User: The target is a DUF1971 domain-containing protein from Alphaproteobacteria.

Target sequence: MPRWPEGLVAYRRSPEFTEDTIPGGLLKAHATKPGVWAKLHVLAGSLRFRDLQNGEELLLSEGVHPQIFPASLHEVEPCGPIRFFVEFYKPQ

Starting nanobody, numbered sequentially: QVQLVESGGGVVQAGGSLRLSCAASGSLSDDEIVAWYRQAPGNVRRLVAAIILVGDRTNYEDSVRGRFTISRDNAENTVSLQMNSLKPEDTAIYYCNVKPLIDDDFPDDDSWGQGTQVTVSS

Here is the predicted structure of the unmutated complex.
């Protein structure tokens, strides 16, 4: 599995989402542009993460999860009530 | 907003082939994902194949890998799904979907075309 590279810098964060406000596009296969990494920040609850590129599934509990790699298909699904946001990273 | 028109569905015997096409009303951009989904009666819509247009990176659901090929035709502004060695379990309505790659905006819920029926008889 790829590792989160050193030297990435945060450049943007999303609004906070709940199970009622999560954009529909995140619930279906999607990906970031080349050169864009992201962390999932789960503030409360749990978020199911499906890595479609590698055929893996993880349950992301409260914490910071560096799971999103450039141009790699994935989707997310809330496991009941959640609060989370996405933080985008790029090389310096 | 891009409008999508699916075509190429029909009735075919098991072992046969069909080619589905997804035509976009505007130019498809390298910063987009095009995907085919299918929905069999009584089931949810599930991903069949996707292509990230920049770099032609593809993904296939396991049951279609090796039988189906998703490809882009830049000259025709279309994305196609070549379906070979069709089986009765491939019977479904097939939908095309387009969404942007993410770097600072999040896609809302996607627009779907009306779909095209594929029926594979034994």
């Amino acid at each position: 599995m790829p590792r989160w590279p050193e030297g990435l810098v945060a450049y943007r964060r999303s609004p906070e989402f709940t199970e009622d406000t999560i954009p529909g596009g995140l619930l279906k296969a999607h990906a970031t542009k080349p050169g864009v990494w992201a962390k999932l920040h789960v503030l409360a609850g749990s978020l199911r993460f499906r890595d479609l590129q590698n055929g893996e599934e993880l349950l992301l509990s409260e914490g910071v999860h560096p799971q999103i790699f450039p141009a790699s298909l994935h989707e997310v699904e809330p496991c009941g009530p959640i609060r989370f946001f996405v933080e985008f990273y790029k090389p310096q | 907003q891009v409008q999508l028109v699916e075509s190429g569905g029909g009735v075919v015997q098991a072992g046969g082939s069909l080619r589905l096409s997804c035509a976009a009303s505007g130019s498809l951009s390298d910063d987009e994902i095009v995907a085919w989904y299918r929905q069999a009666p009584g089931n949810v819509r599930r991903l069949v194949a996707a292509i990230i247009l920049v770099g032609d990176r593809t993904n296939y659901e396991d049951s279609v890998r090796g039988r189906f090929t998703i490809s882009r035709d830049n000259a025709e502004n279309t994305v196609s799904l070549q379906m070979n060695s069709l089986k009765p379990e491939d019977t479904a309505i097939y939908y095309c979907n387009v969404k942007p790659l993410i770097d600072d905006d999040f896609p809302d819920d996607d627009s779907w075309g009306q779909g095209t029926q594929v029926t594979v008889s034994s």

Advisor: Every structure and binding outcome here comes from computation, not from experiment.

User: What does I52V/D110L do to the nanobody?

Advisor: I52 in CDR2 rests against target A71 and L73, while D110 in CDR3 grazes target K28. The mutant is expected to reduce affinity, so the starting design remains the current lead. V52 keeps only L73, and L110 lies against K28. Binder L47 and A50 gain contacts too, but these may not repay shortening residue 52 and removing an acid near a lysine.

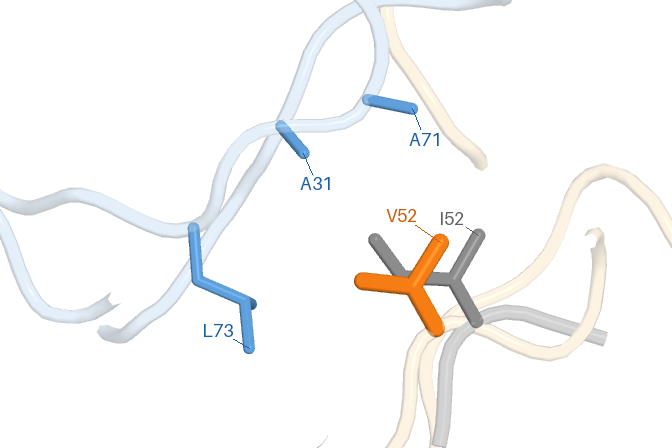
I52V beside target A31, A71 and L73, with the old side chain gray, the new one orange and target residues blue. Dashes in these pictures mark polar contacts in a single prediction; the description keeps to bonds found in a majority of the models.

User: What about I102E/F106Y?

Advisor: Both sit in CDR3. I102 touches target H30, T32 and F88, and F106 fits among target S14, F17, P23, L26, V86 and F88. The pair is expected to reduce affinity sharply. E102 keeps its backbone hydrogen bonds but loses F88, and Y106 loses L26, V86 and F88. This largely nonpolar patch probably accommodates the charge, the added hydroxyl or both poorly.

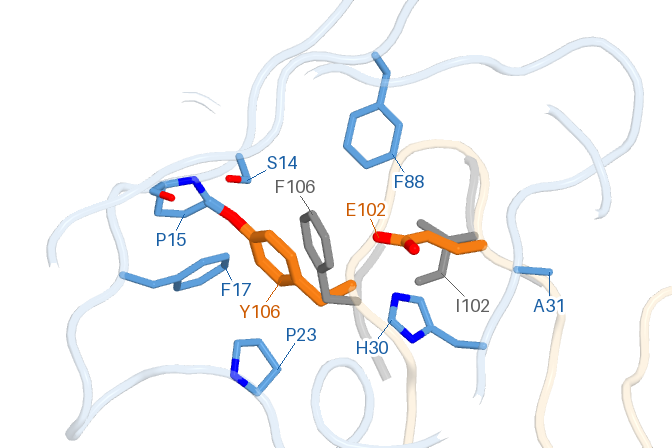
I102E/F106Y with target F17, P23, H30 and F88.

User: And I33W/I102S?

Advisor: I33 in CDR1 contacts target H30, A31 and L73, and I102 also leans on H30. This mutant is expected to reduce affinity greatly. No reliable binding pose emerges, so contacts cannot explain the result.

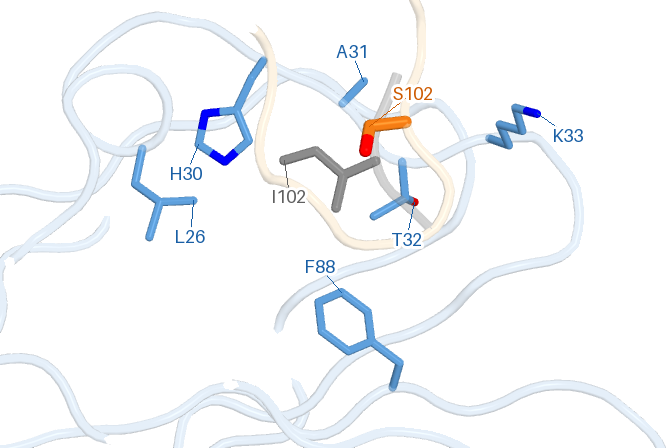
I102S with target H30, T32 and F88.

User: How does N59W/D104E fare?

Advisor: N59 in CDR2 hydrogen-bonds to the backbone of target L52 and touches L73, while D104 in CDR3 lies against target R12. The mutant is expected to enhance affinity and becomes the current lead. W59 keeps the hydrogen bond and covers both leucines, and E104 stays on R12, although binder K99 loses its bond to target G25. A broad indole plausibly suits the leucine surface, but either mutation could contribute.

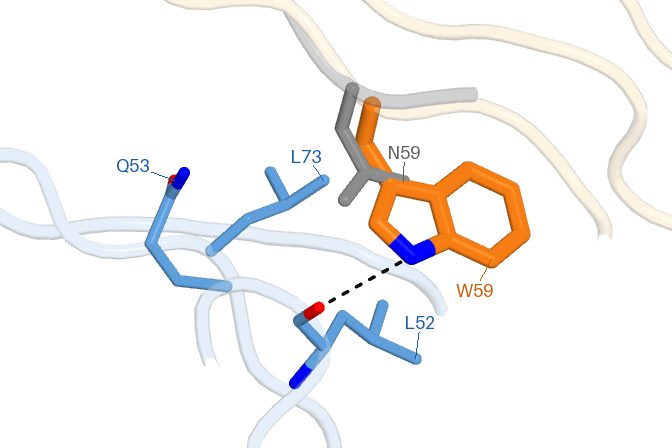
N59W beside target L52, Q53 and L73.

User: On that background, what does R57Q/K99G do?

Advisor: R57 in CDR2 bonds to the backbone of target A71. K99 in CDR3 bonds to that of target A29 and touches G25 and H30. Replacing both is expected to reduce affinity substantially. Q57 and G99 only skim the target, and a new bond from binder N97 to target K28 apparently cannot compensate. Long, basic side chains may be needed to reach those backbone carbonyls.

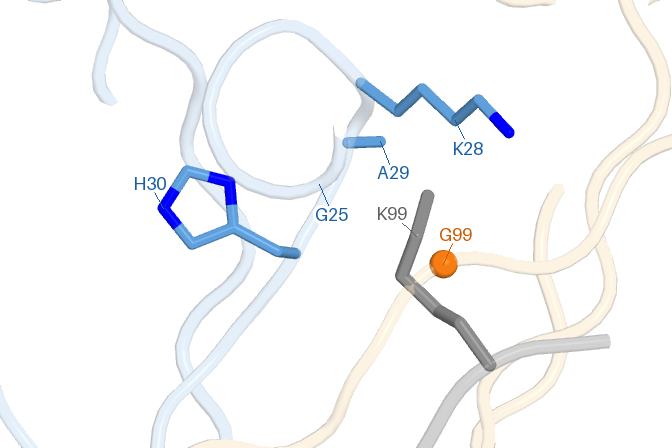
K99G with target G25, K28, A29 and H30.

User: What happens with L101M/F106D?

Advisor: L101 in CDR3 runs along target A31, T32 and K33, and F106 occupies the nonpolar patch. Together the mutations are expected to reduce affinity sharply. M101 adds target P34 and A71, but D106 hardly reaches P23. Exchanging a buried ring for a carboxylate likely outweighs any gain, even with binder P107 now touching target P23 and L26.

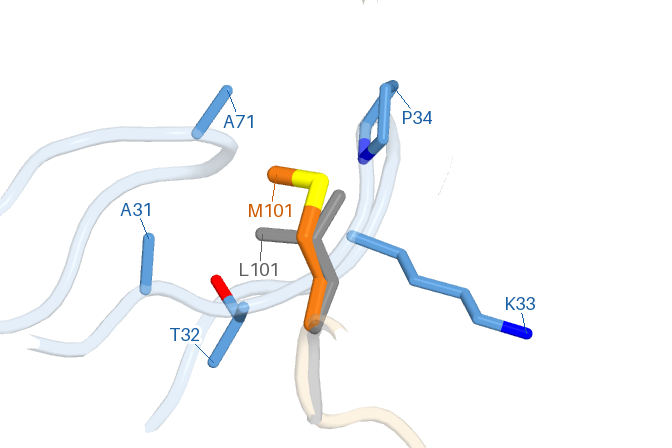
L101M with target A31, T32, K33, P34 and A71.

User: And L101I/D103V?

Advisor: L101 follows target A31 to K33. D103, also in CDR3, forms a salt bridge with K33 and a backbone hydrogen bond to target Y11. The mutant is expected to reduce affinity by a wide margin. I101 loses A31, V103 loses both polar links, and binder D31 also lets go of K33. Leaving that lysine without either acidic partner is a likely cost.

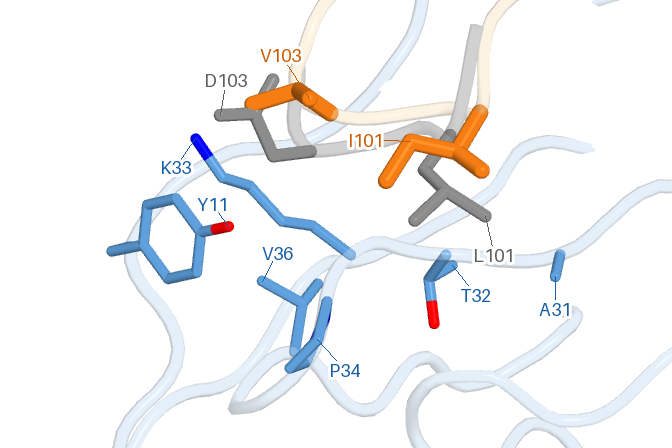
L101I/D103V beside target Y11, A31, T32 and K33.

User: What comes of D31T/I52Y?

Advisor: D31 in CDR1 pairs with target K33, and I52 touches target A71 and L73. This combination is expected to reduce affinity greatly. Y52 adds hydrogen bonds to the backbones of both its neighbors, but T31 cannot form the salt bridge, and binder I33 slips off target H30. The new bonds seem insufficient to offset those losses.

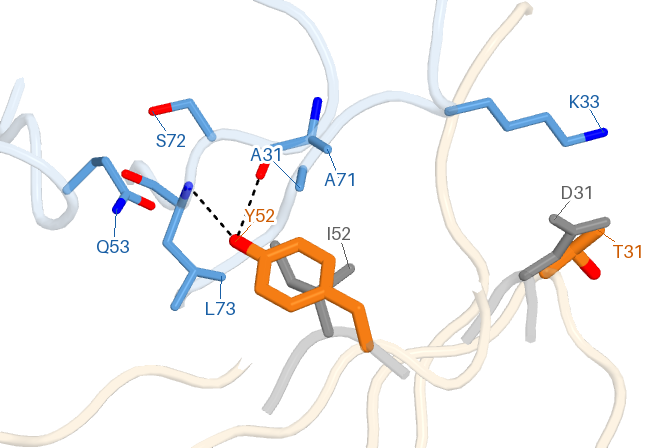
D31T/I52Y with target K33, A71 and L73.

User: How about I33M/I102Y?

Advisor: Binder I33 touches target H30, A31 and L73, and I102 touches target H30, T32 and F88. The pair is expected to enhance affinity and joins N59W/D104E in the current lead. M33 keeps H30 and L73. Y102 trades T32 and F88 for target L26, retaining H30 and its backbone bonds to target A31 and K33. Binder K99 shifts its hydrogen bond from target A29 to G25. The ring may fit well against L26 and H30, with flexible methionine adapting nearby, though their effects are not separated.

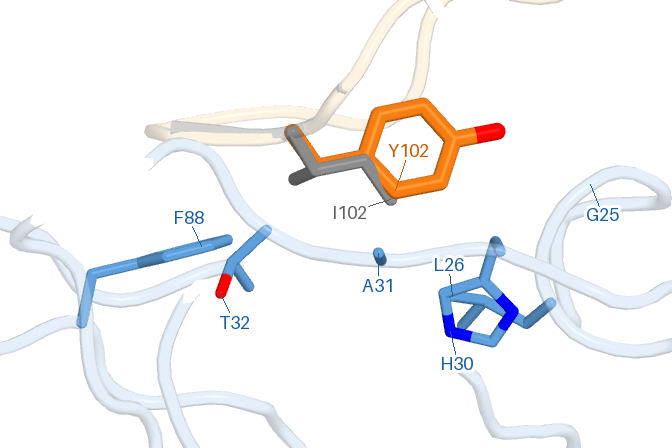
I102Y with target L26, H30, T32 and F88.

User: From there, what does Y102H/F106S do?

Advisor: Y102 lies against target L26 and H30, and F106 against target F17, P23, L26, V86 and F88. The mutant is expected to reduce affinity steeply. H102 holds the backbone bonds but exchanges L26 for target T32, and S106 makes no lasting contact. The smaller, more polar side chains probably leave the hydrophobic surface uncovered.

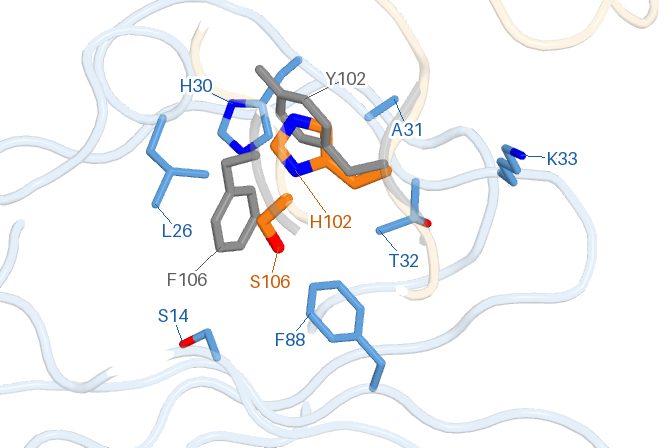
Y102H/F106S with target L26, H30, T32 and F88.

User: And Y102W/D103S?

Advisor: Y102 touches target L26 and H30, while D103 pairs with target K33. This is expected to reduce affinity. W102 keeps those contacts and adds target G25. S103 retains the backbone bond to target Y11 but loses the salt bridge, and binder E104 no longer rests against target R12. Since the larger ring seems to fit, the missing charge is the likelier cause.

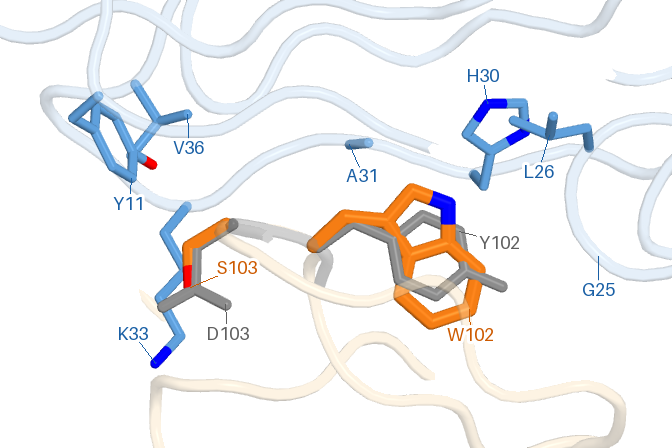
Y102W/D103S beside target Y11, G25, L26, H30 and K33.

User: What about D103G/E104D?

Advisor: D103 engages target Y11 and K33, and E104 lies along target R12, also bonding to it through its own backbone. The changes are expected to reduce affinity substantially. The backbone bonds to Y11 and R12 survive, but the salt bridge and the packing against K33 and R12 vanish. This suggests that the loop needs its side chains as well as its backbone.

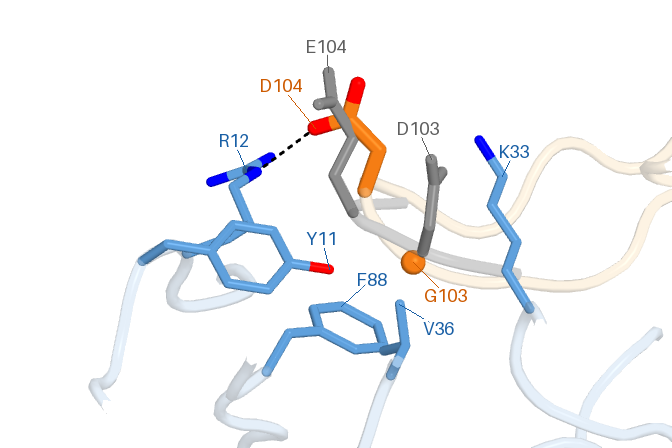
D103G/E104D with target Y11, R12 and K33.

User: How does Y102W/D105F compare?

Advisor: Y102 sits on target L26 and H30, whereas D105 in CDR3 only brushes target R12 and F88. The mutant is expected to reduce affinity greatly. W102 adds target T32 and F88, but F105 finds no stable partner, and binder E104 loses its backbone bond to R12. The contacts explain this poorly, though D105 may help shape the loop.

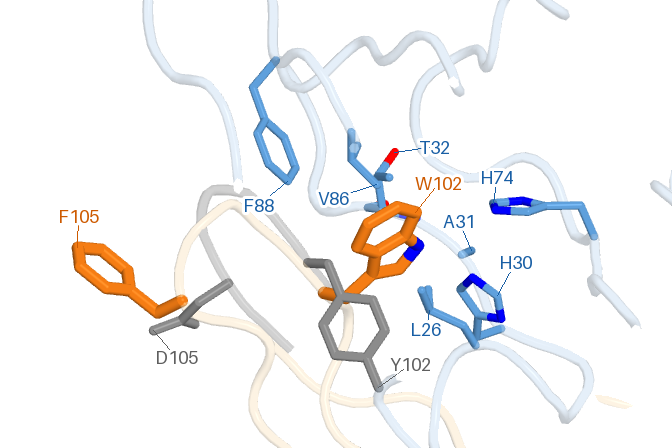
Y102W/D105F with target L26, H30, T32 and F88.

User: What happens with W59N/E104D, which restores two starting residues?

Advisor: W59 covers target L52 and L73, and E104 rests on target R12. Reverting them is expected to reduce affinity sharply. N59 keeps its hydrogen bond but loses the packing against L52. D104 holds R12 only through its backbone and now contacts target K33. The longer side chains probably fit better, though again the two change together.

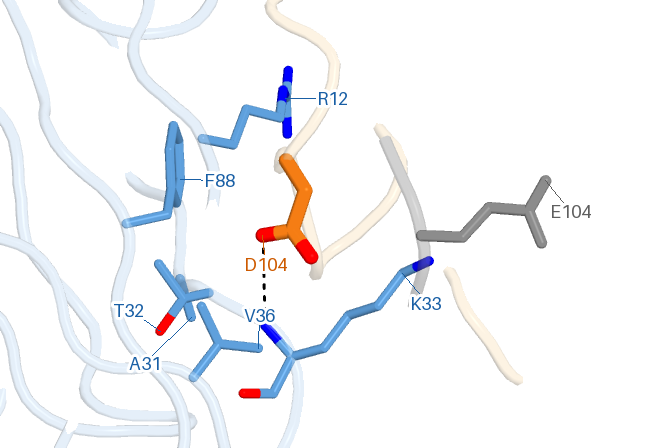
E104D near target R12 and K33, with the old binder laid onto the new pose.

User: And T58H/E104L?

Advisor: T58 in CDR2 scarcely meets target Q53, while E104 both touches and bonds to target R12. This pair is expected to reduce affinity by a large margin. H58 has no persistent contact, and L104 stays against R12 without the backbone bond. Leucine may provide bulk while sacrificing a useful attraction to the arginine.

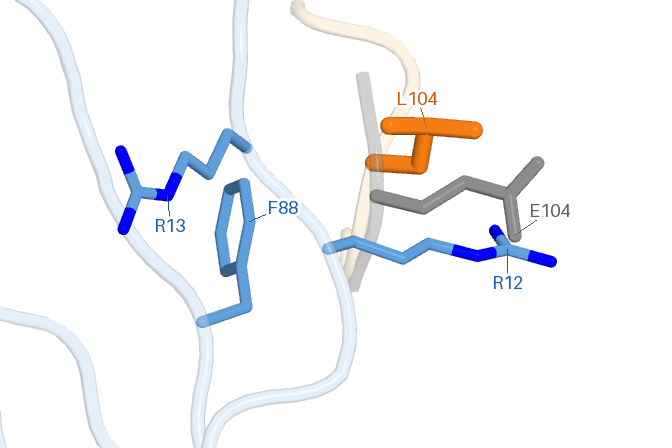
E104L beside target R12, R13 and F88.

User: What does D31E/F106S do?

Advisor: D31 forms a salt bridge with target K33, and F106 fills the patch around target F17 and V86. The mutant is expected to reduce affinity greatly. E31 preserves the bridge, but S106 disengages, and binder D103 and E104 lose their backbone bonds. Removing the ring is the likelier cause and may loosen the neighboring loop.

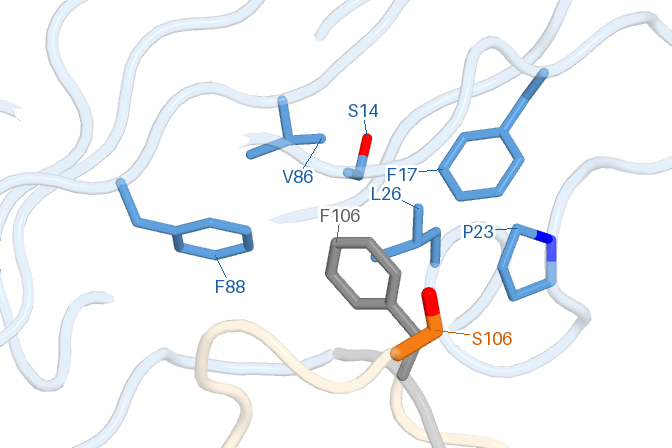
F106S with target F17, P23, L26, V86 and F88.

User: How about I52L/F106Q?

Advisor: In the current lead, I52 touches target A71 and F106 spans the nonpolar patch. These mutations are expected to reduce affinity steeply. L52 keeps A71, but Q106 merely grazes target P15 and P23, and binder Y102 loses target L26. A polar amide appears to be a poor substitute for the phenyl ring.

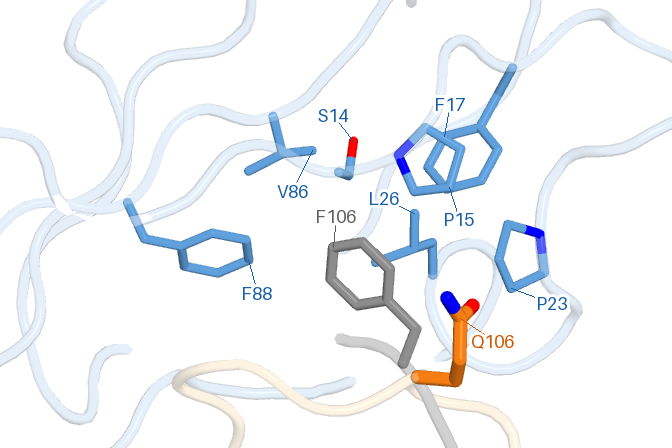
F106Q with target P15, F17, P23, L26 and F88.

User: What about W59M/D103I?

Advisor: W59 lies on target L52 and L73, and D103 links to target Y11 and K33. The mutant is expected to reduce affinity substantially. Its placement is too uncertain to read contacts from, so blaming the lost ring or charge remains a guess.

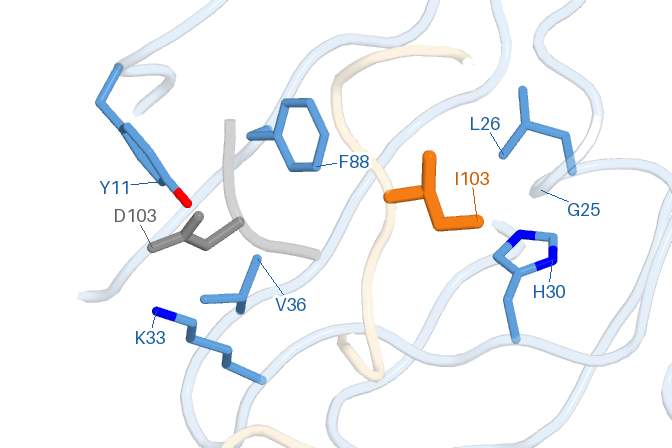
D103I near target Y11 and K33, with the mutant laid onto the earlier design's pose.

User: And R57H/D105P?

Advisor: R57 touches target A71 and bonds to its backbone, while D105 makes only glancing contact with target R12 and F88. The pair is expected to reduce affinity sharply. H57 loses its hold, and although P105 reaches target S14 and P15, binder E104 loses its backbone bond to R12. Histidine may be too short, and proline may bend the loop unfavorably.

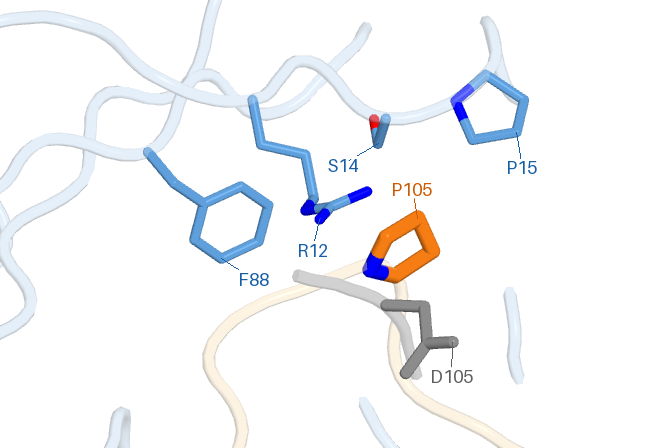
D105P with target R12, S14, P15 and F88.

User: Which design is best overall?

Advisor: The one carrying I33M/N59W/I102Y/D104E, which is expected to enhance affinity greatly over the start.

Final sequence: QVQLVESGGGVVQAGGSLRLSCAASGSLSDDEMVAWYRQAPGNVRRLVAAIILVGDRTWYEDSVRGRFTISRDNAENTVSLQMNSLKPEDTAIYYCNVKPLYDEDFPDDDSWGQGTQVTVSS

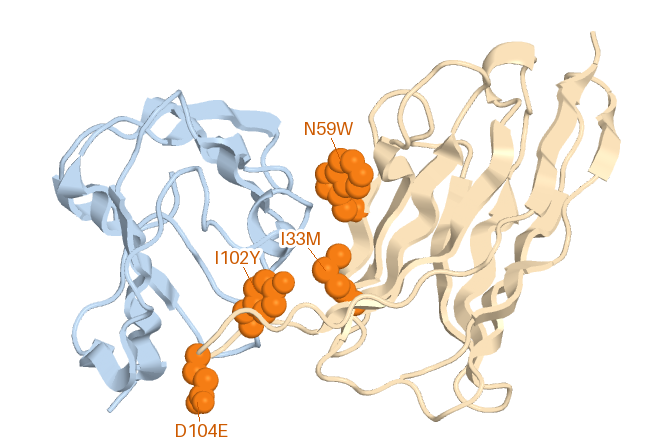
The final complex, with the target pale blue, the binder pale orange and the side chains that differ from the start as orange spheres.

User: What does this target want from a binder?

Advisor: The predictions favor an interface centered on CDR3. Binder F106 covers target F17, P23, L26, V86 and F88, while Y102 meets target L26 and H30 and pairs its backbone with target A31 and K33. They also favor acids at binder positions 31 and 103 for target K33, and glutamate at 104 beside target R12. Around this core, binder W59 and M33 supply nonpolar surface against target L73 and its neighbors, and the long, basic R57 and K99 reach the target's backbone.

The predictions argue against polar or charged replacements for F106, removing the acids at 31 and 103 to 105, and shortening residues 57 or 99. Extra contacts elsewhere do not appear to repay those losses. Because every mutant changes two residues, each preference at a single position remains an inference.